A glutamine on one strand of the bacterial UPF0102 protein CEN88_357 stands out in this binding site: three residues of the starting nanobody hydrogen-bond to it.

Target sequence: MGDARKILGFRGEKRAVQFLVRKNYQILDQNLRLKFGEIDILAADGDDIVIVEVKTKTGDEMGNPLEQIDKKKRKKLLLLAREIYRLYPDRNIRIDAIGIEDNKIDHIKNAVGFE

Starting nanobody: QVQLVESGGGLVQPRGSLRLSCAASGFTVILASMSWYRQAPGKEREMVSTITRLDGTVNYSDSVKGRFTISRDNAKNTVYLHMNSLKPEDTAVYYCNAFTPRNNPWGQGTQVTVSS

Modelled complex:
Amino acid sequence: MGDARKILGFRGEKRAVQFLVRKNYQILDQNLRLKFGEIDILAADGDDIVIVEVKTKTGDEMGNPLEQIDKKKRKKLLLLAREIYRLYPDRNIRIDAIGIEDNKIDHIKNAVGFE
Amino acid sequence: QVQLVESGGGLVQPRGSLRLSCAASGFTVILASMSWYRQAPGKEREMVSTITRLDGTVNYSDSVKGRFTISRDNAKNTVYLHMNSLKPEDTAVYYCNAFTPRNNPWGQGTQVTVSS
């Protein structure tokens, strides 16, 4: 079970990277380990820094990526954004979600808002 | 004081090869995300390849995957694009770009022309 989920997540992350490359995003880091957790993909959309959370859906999972980001995960992503802000203090930072499903990719910009 | 200088472009026949170089000054390439973009006449600039900071994970556009290879030489502070199996549709000005904490410099570009 663990190995199958890791392989599925790895393939989903590769598909998310290719999707972003096709949209001319610059990939800054992948699987970036920071003090408060790991960022799946750190990318640039023009001058904006984008923290990308990747969620791989199975055929029996329903809902959008926002419904798959619970309060605990949202808090962690906001802590990670603060760490990124220290690295890139002059850049705008946003948090996106990419949902990967068999034959489609859903990209939700600003999936986690800042106050 | 931050500068990127591309070189290695030229005229080449189909299925030929070229190596582009991007010499960086004013920052260390391993600490930046380095990318190659290209722009053909009348078209928008598109990403060709990127190499991430530190661990050097590489990514390619679908149009060049399997034919182009990005690499970096930290001792020379230089990034390369090895282009093989060149096609007329690869004709473009190729630009080097860096994404650093402070800036996002571009080189002036180097022309690659693949004869049709």
């Amino acid at each position: 079970m663990g190995d199958a989920r890791k392989i599925l997540g790895f393939r989903g992350e590769k598909r998310a990277v290719q999707f972003l490359v096709r949209k001319n995003y610059q990939i800054l880091d992948q699987n970036l380990r920071l003090k408060f957790g790991e960022i799946d993909i750190l990318a640039a959309d023009g001058d904006d820094i984008v923290i990308v959370e990747v969620k791989t859906k199975t055929g029996d999972e329903m809902g959008n990526p926002l419904e798959q980001i619970d309060k605990k995960k949202r808090k962690k992503l906001l802590l990670l954004a603060r760490e990124i802000y220290r690295l890139y203090p002059d850049r705008n930072i946003r948090i996106d979600a990419i949902g990967i499903e068999d034959n489609k990719i859903d990209h939700i910009k600003n999936a986690v808002g800042f106050e | 004081q931050v500068q990127l200088v591309e070189s290695g472009g030229g005229l080449v026949q189909p299925r030929g090869s070229l190596r582009l170089s991007c010499a960086a000054s004013g920052f260390t390439v391993i600490l930046a995300s380095m990318s190659w973009y290209r722009q053909a006449p009348g078209k928008e600039r598109e990403m060709v390849s990127t190499i991430t900071r530190l661990d050097g994970t590489v990514n390619y556009s679908d149009s060049v995957k399997g034919r182009f290879t990005i690499s970096r030489d930290n001792a020379k502070n230089t990034v390369y694009l090895h282009m093989n199996s060149l096609k007329p549709e690869d004709t473009a000005v190729y630009y080097c770009n860096a994404f650093t904490p402070r800036n996002n410099p571009w080189g002036q570009g180097t022309q690659v022309t693949v004869s049709s």

Nothing here is measured; all structures and effects on binding are computed. Numbering is sequential along each chain, not by an antibody scheme. Edited residues belong to the binder, and the residues they contact belong to the target.

## Variant 1

R53 in CDR2 packs against target D29 and forms a salt bridge with it. What does R53H do?

Result: Predicted affinity falls, and the model cannot place the binder reliably. Shorter and mostly neutral, histidine probably cannot replace the charge pair.

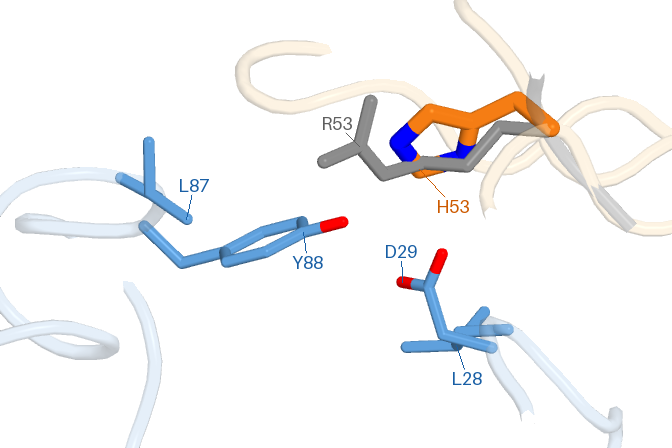
R53H laid onto the earlier pose, with the old side chain gray, the new one orange and target L28, D29, L87 and Y88 blue. In every panel, a dashed line is a polar contact in that particular model; the text goes by what most predictions agree on, which may be fewer bonds.

## Variant 2

S35 in CDR1 hydrogen-bonds to that glutamine, target Q26, while F99 in CDR3 lies against Q26, L28, A44, I49, Y88 and R91. How does S35D/F99M fare?

Result: It is a far poorer predicted binder, with no dependable pose. Burying a charge and removing a ring from a largely hydrophobic patch could each be costly.

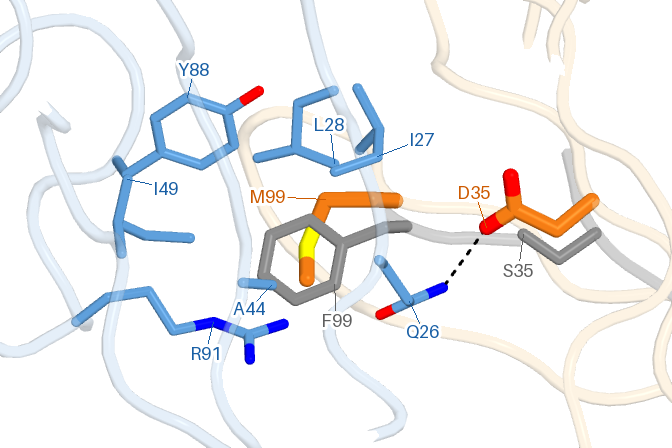
S35D/F99M with target Q26, L28, I49 and Y88.

## Variant 3

T52 in CDR2 rests on target I27, L28 and D29, beside the binder's R53 salt bridge. What follows from T52Y/R53Y?

Result: Predicted affinity falls sharply, and the placement becomes uncertain. Two large rings may crowd the strand, and neither offers D29 a positive charge.

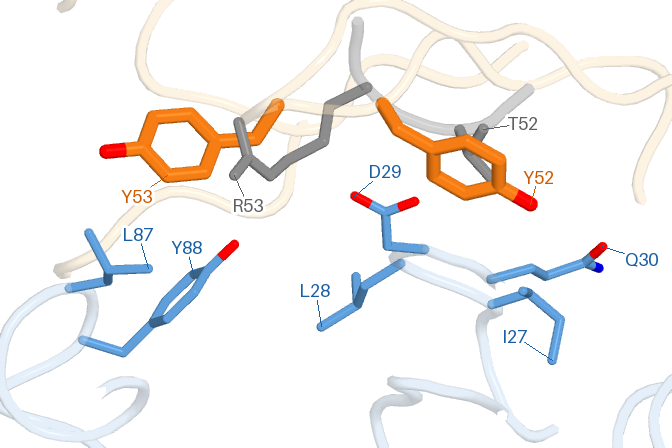
T52Y/R53Y with target I27, L28, D29 and Y88.

## Variant 4

I30 in CDR1 has no lasting contact, whereas R53 pairs with target D29. How does I30S/R53V compare with the current lead?

Result: It is inferior by the score. V53 packs against D29 and makes a backbone hydrogen bond with L28, while binder S33 loses its backbone bond to Q26. The missing salt bridge is a likely cost.

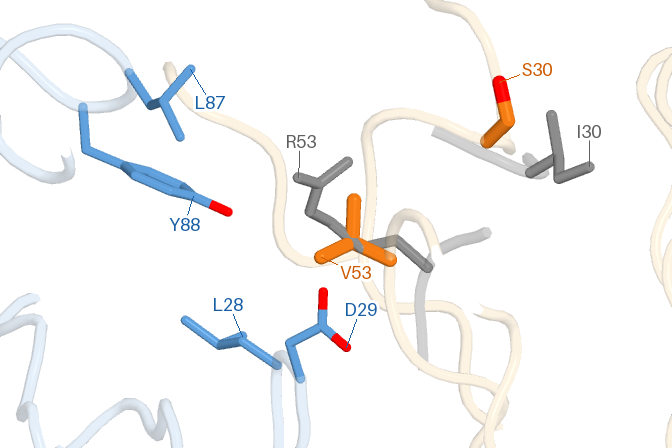
I30S/R53V with target L28, D29 and Y88.

## Variant 5

S35N/T52A changes the serine bonded to target Q26 and the threonine lying on I27, L28 and D29. Which way does the prediction move?

Result: The pair is predicted to weaken binding. N35 only packs against Q26, A52 grazes I27 and L28, and binder S33 loses its backbone bond to Q26. This looser fit seems to outweigh new hydrogen bonds from binder N104 to D47 and R91.

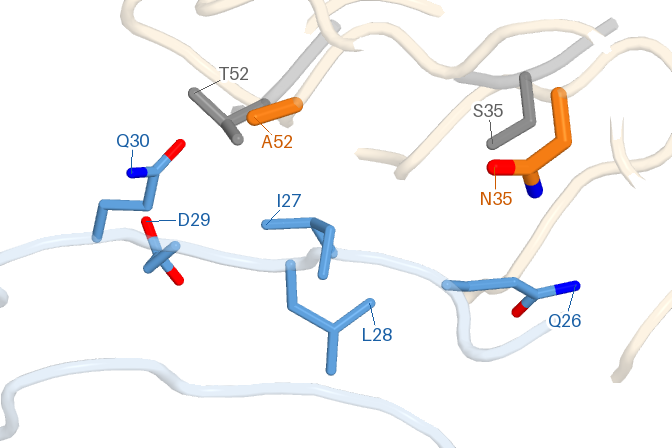
S35N/T52A with target Q26, I27, L28 and D29.

## Variant 6

T52 and F99 both touch target L28, the first along the strand and the second beside A44 and I49. What happens with T52Y/F99L?

Result: The variant is far inferior by the score and has no reliable pose. Tyrosine may be too bulky, and leucine may cover the patch less fully than phenylalanine.

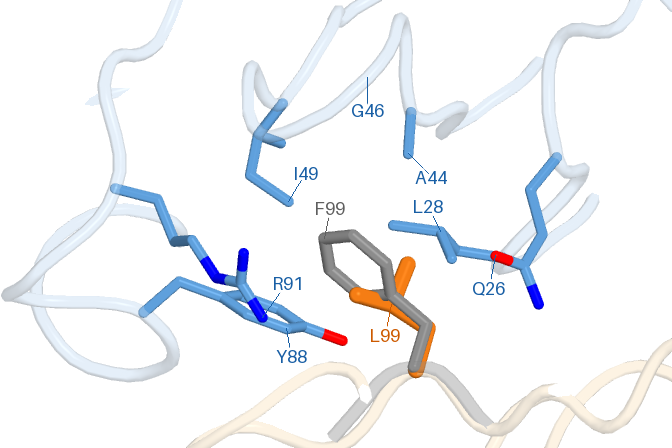
F99L laid onto the earlier pose, with target L28, A44, I49 and Y88.

## Variant 7

R53 pairs with target D29, and N104 in CDR3 only brushes Q26, G46, D47 and R91. What if R53I/N104L makes both hydrophobic?

Result: Predicted affinity falls steeply, leaving no trustworthy pose. Both new side chains are plausibly poor partners for the charged groups nearby.

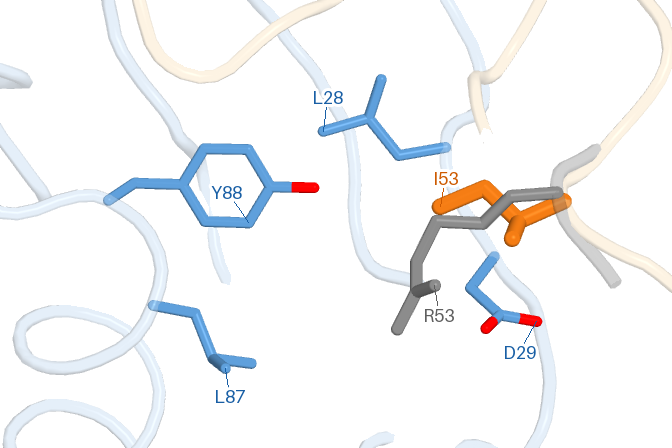
R53I with target L28, D29 and Y88.

## Variant 8

N59 in CDR2 touches target V17 and hydrogen-bonds to Q30, and P101 in CDR3 leans on Y88. What does N59L/P101W bring?

Result: Predicted binding is about the same, and the edits are not kept. L59 packs against V17 and I27, perhaps offsetting the lost hydrogen bond, while W101 still meets Y88.

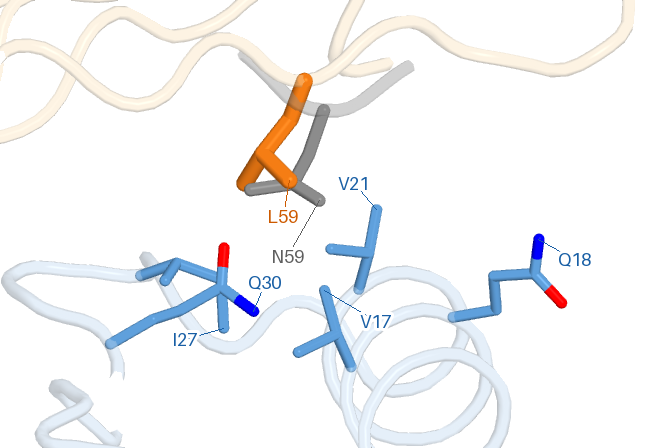
N59L with target V17, I27 and Q30.

## Variant 9

M34 in CDR1 hardly reaches target Q26, while R53 holds the salt bridge to D29. How does M34V/R53V do?

Result: This is a much poorer predicted binder, with uncertain placement. R53V costs less in variant 4, so M34V may add harm, perhaps by disturbing the nanobody's core.

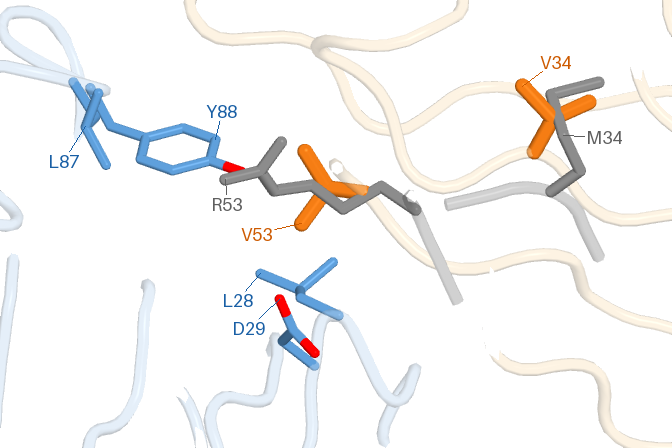
M34V/R53V with target L28, D29 and Y88.

## Variant 10

T52Y/A98R enlarges the threonine on target I27, L28 and D29 and a CDR3 alanine that skims Q26. What is the effect?

Result: The edits are predicted to weaken binding greatly, and no clear pose emerges. All three variants with T52Y fare this way, suggesting crowding, though none tests it alone.

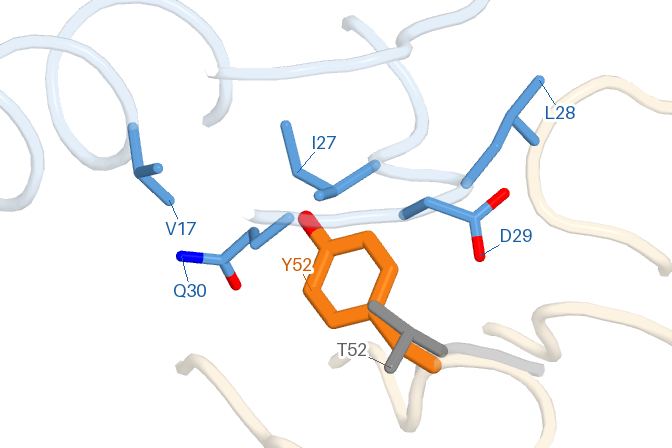
T52Y laid onto the earlier pose, with target I27, L28 and D29.

## Variant 11

S33 in CDR1 hydrogen-bonds to target Q26 and the I27 backbone and touches L28. N103 in CDR3 has a backbone bond to R91. Where does S33A/N103E land?

Result: It is a better predicted binder and becomes the current lead. A33 keeps only the L28 packing, and E103 retains the R91 bond. Alanine may suit its hydrophobic neighbor, or glutamate the nearby positive charge; neither edit can be credited alone.

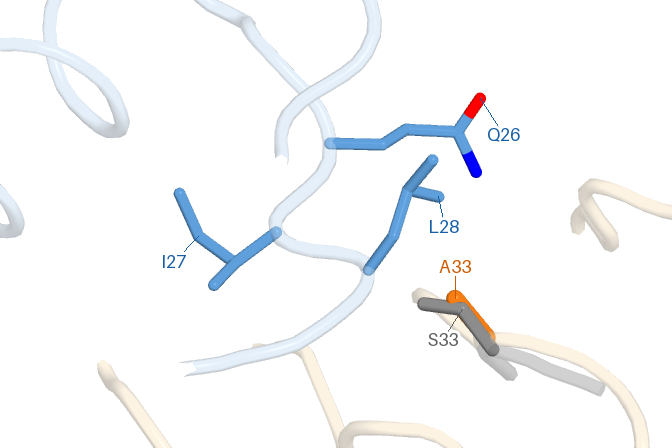
S33A with target Q26, I27 and L28.

## Variant 12

In the current lead, N59 contacts target V17 and Q30, and R102 in CDR3 forms a salt bridge with D90. What comes of N59M/R102Y?

Result: Predicted affinity falls. M59 packs against V17 and I27, Y102 just grazes R91, and binder R45 and M47 lose their backbone bonds to N24. Since variant 8 tolerates similar packing at 59, the lost salt bridge is the likelier cause.

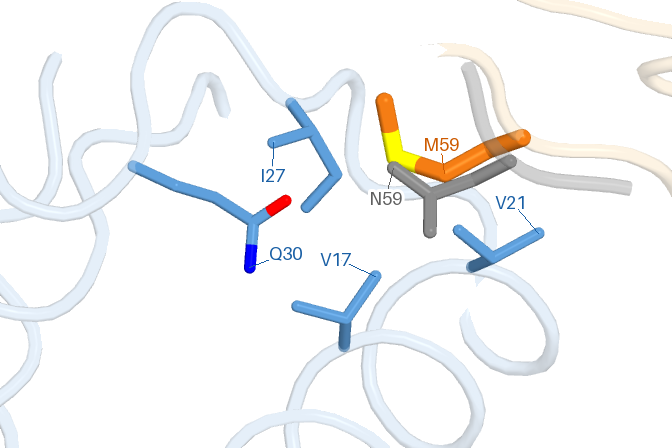
N59M with target V17, I27 and Q30.

## Variant 13

R53 now bonds to the target L28 backbone as well as pairing with D29, and A98 lightly touches Q26. How does R53L/A98L compare?

Result: It is far inferior by the score, with no convincing pose. Leucine cannot pair with D29, and extra bulk at 98 may distort the base of CDR3.

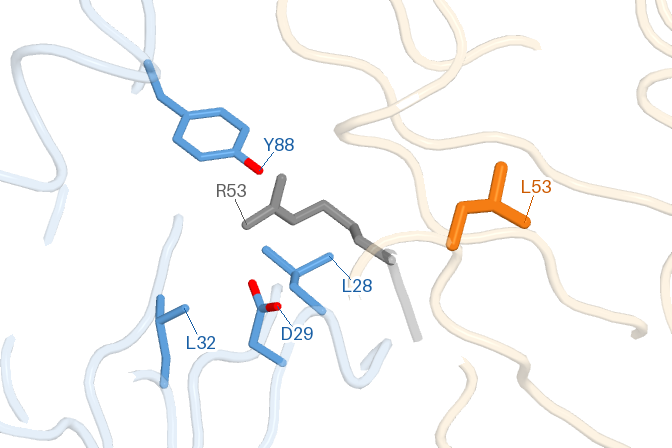
R53L laid onto the earlier pose, with target L28, D29, L32 and Y88.

## Variant 14

N97 in CDR3 hydrogen-bonds to target Q26. What does N97K do on its own?

Result: Predicted affinity rises, and the edit joins the current lead. K97 packs against Q26 without the hydrogen bond, which hardly explains the gain. Its positive charge may complement an acidic residue of the site, such as target D47.

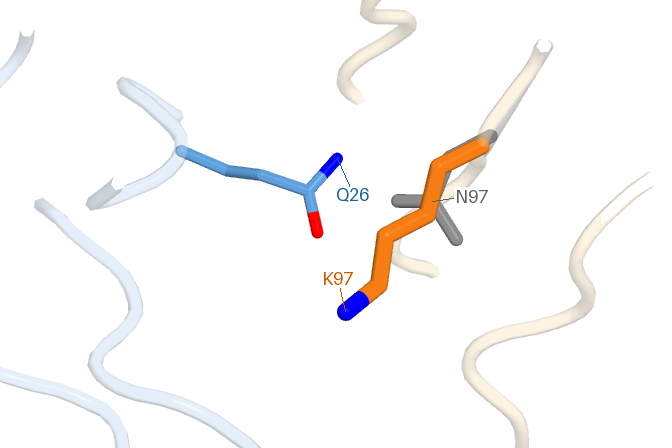
N97K with target Q26.

## Variant 15

A98 skims target Q26, while N104 now hydrogen-bonds to D47, R91 and the G46 backbone. What happens with A98G/N104L?

Result: The variant is a poorer predicted binder. G98 still skims Q26, L104 merely packs against D47 and R91, and other contacts shift, with binder Y37 no longer packing against N24. Lost hydrogen bonds or a more flexible loop could be responsible.

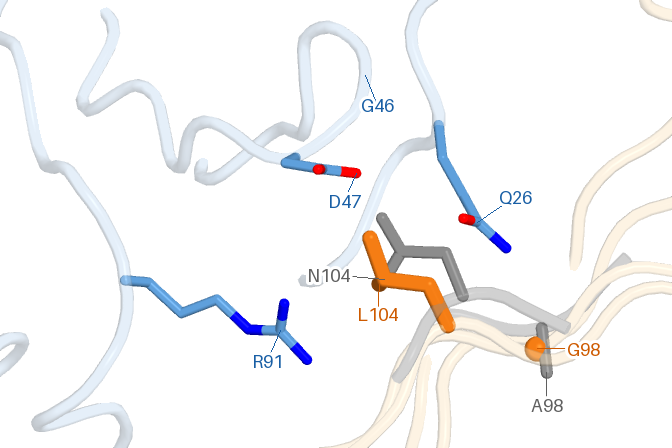
A98G/N104L with target Q26, G46, D47 and R91.

## Variant 16

I51 in CDR2 has only a faint contact with target I27, and N59 meets V17 and Q30. How does I51L/N59S fare?

Result: Predicted affinity is essentially unchanged, so the current lead stays. L51 remains marginal, and S59 only brushes V17, V21 and Q30. New hydrogen bonds from binder T50 to the I27 backbone and binder D62 to Q18 may compensate.

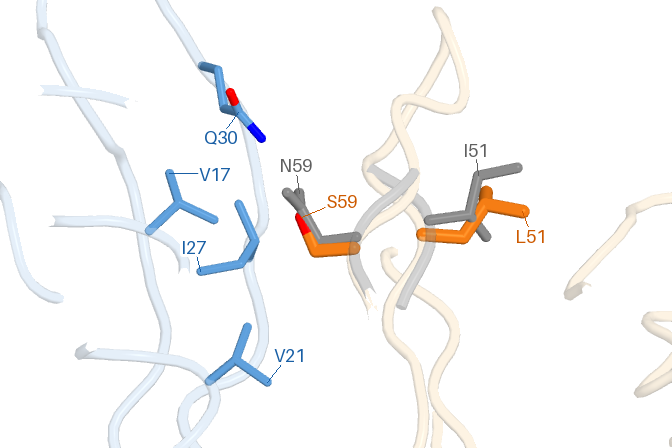
I51L/N59S with target V17, V21, I27 and Q30.

## Variant 17

R53 here pairs with target D29 and hydrogen-bonds to Y88 and the L28 backbone. T100 in CDR3 has a backbone bond to R91. What does R53N/T100S do?

Result: It is predicted to weaken binding severely. S100 keeps its bond, but N53 scarcely reaches the arginine's partners, and binder D55 now sits close to D29. Repulsion between these acids probably compounds the loss of the salt bridge.

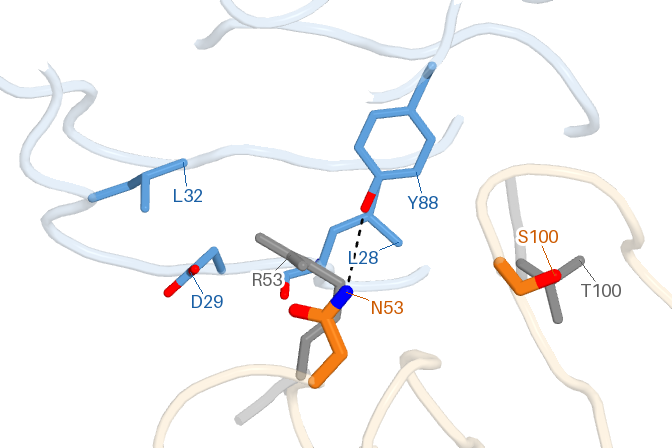
R53N/T100S with target L28, D29, L32 and Y88.

## Variant 18

T100 and E103 each make a backbone hydrogen bond to target R91. What is the effect of T100D/E103G?

Result: The variant is superior by the score and becomes the current lead. D100 keeps its bond, while G103 barely reaches R91. Binder T50 gains a bond to the I27 backbone, and binder K97 stops packing against Q26. A negative charge may sit better at 100, or glycine may relax the loop; the contacts do not decide.

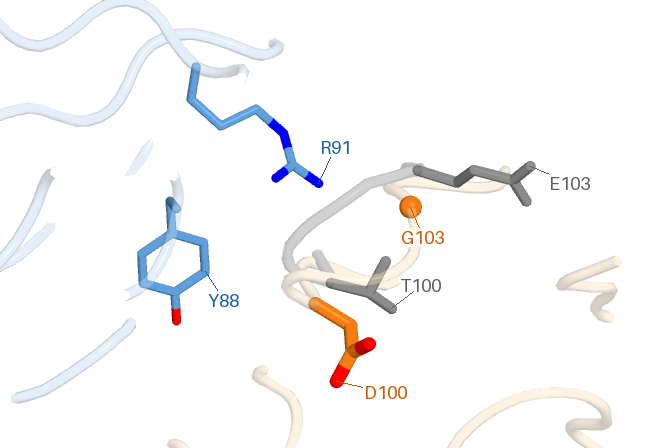
T100D/E103G with target Y88 and R91.

## What the predictions favor

The best design overall carries S33A/N97K/T100D/E103G, with position 103 changed twice from its original asparagine. It is a far better predicted binder than the start, and its interface is modelled with confidence.

Final sequence: QVQLVESGGGLVQPRGSLRLSCAASGFTVILAAMSWYRQAPGKEREMVSTITRLDGTVNYSDSVKGRFTISRDNAKNTVYLHMNSLKPEDTAVYYCKAFDPRGNPWGQGTQVTVSS

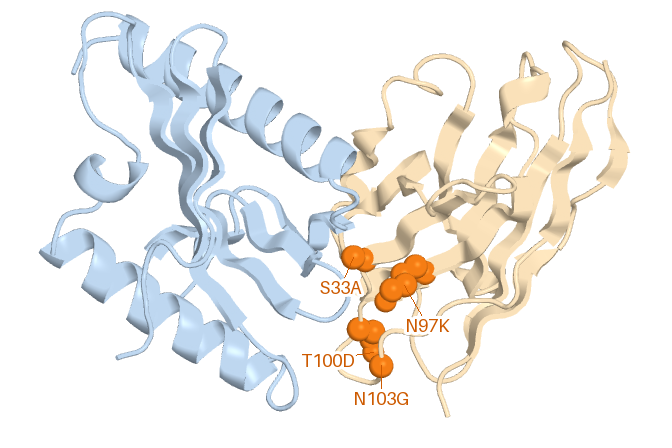
The final complex, with the target pale blue, the binder pale orange and side chains that differ from the start as orange spheres.

The predictions favor small binder side chains along the target strand from Q26 to D29: A33 against L28, S35 bonded to Q26, and T50 and T52 on I27. Beside them, binder F99 covers the patch of L28, A44, I49 and Y88, though it is never edited alone. Framework residues Y37, R45 and M47 hold target N24, and binder D62 pairs with R22.

Around this center, the target appears to want complementary polar groups: arginine at binder position 53 for D29, lysine at 97, which forms a salt bridge with D47 in the final design, and asparagine at 104 for D47 and R91. Positions 59 and 101 look more tolerant.

Above all, the predictions argue against replacing binder R53, since every variant that does so is inferior by the score. On the evidence of paired edits, they also discourage tyrosine at 52, bulk at 98, leucine at 104 and giving up binder S35, F99 or R102.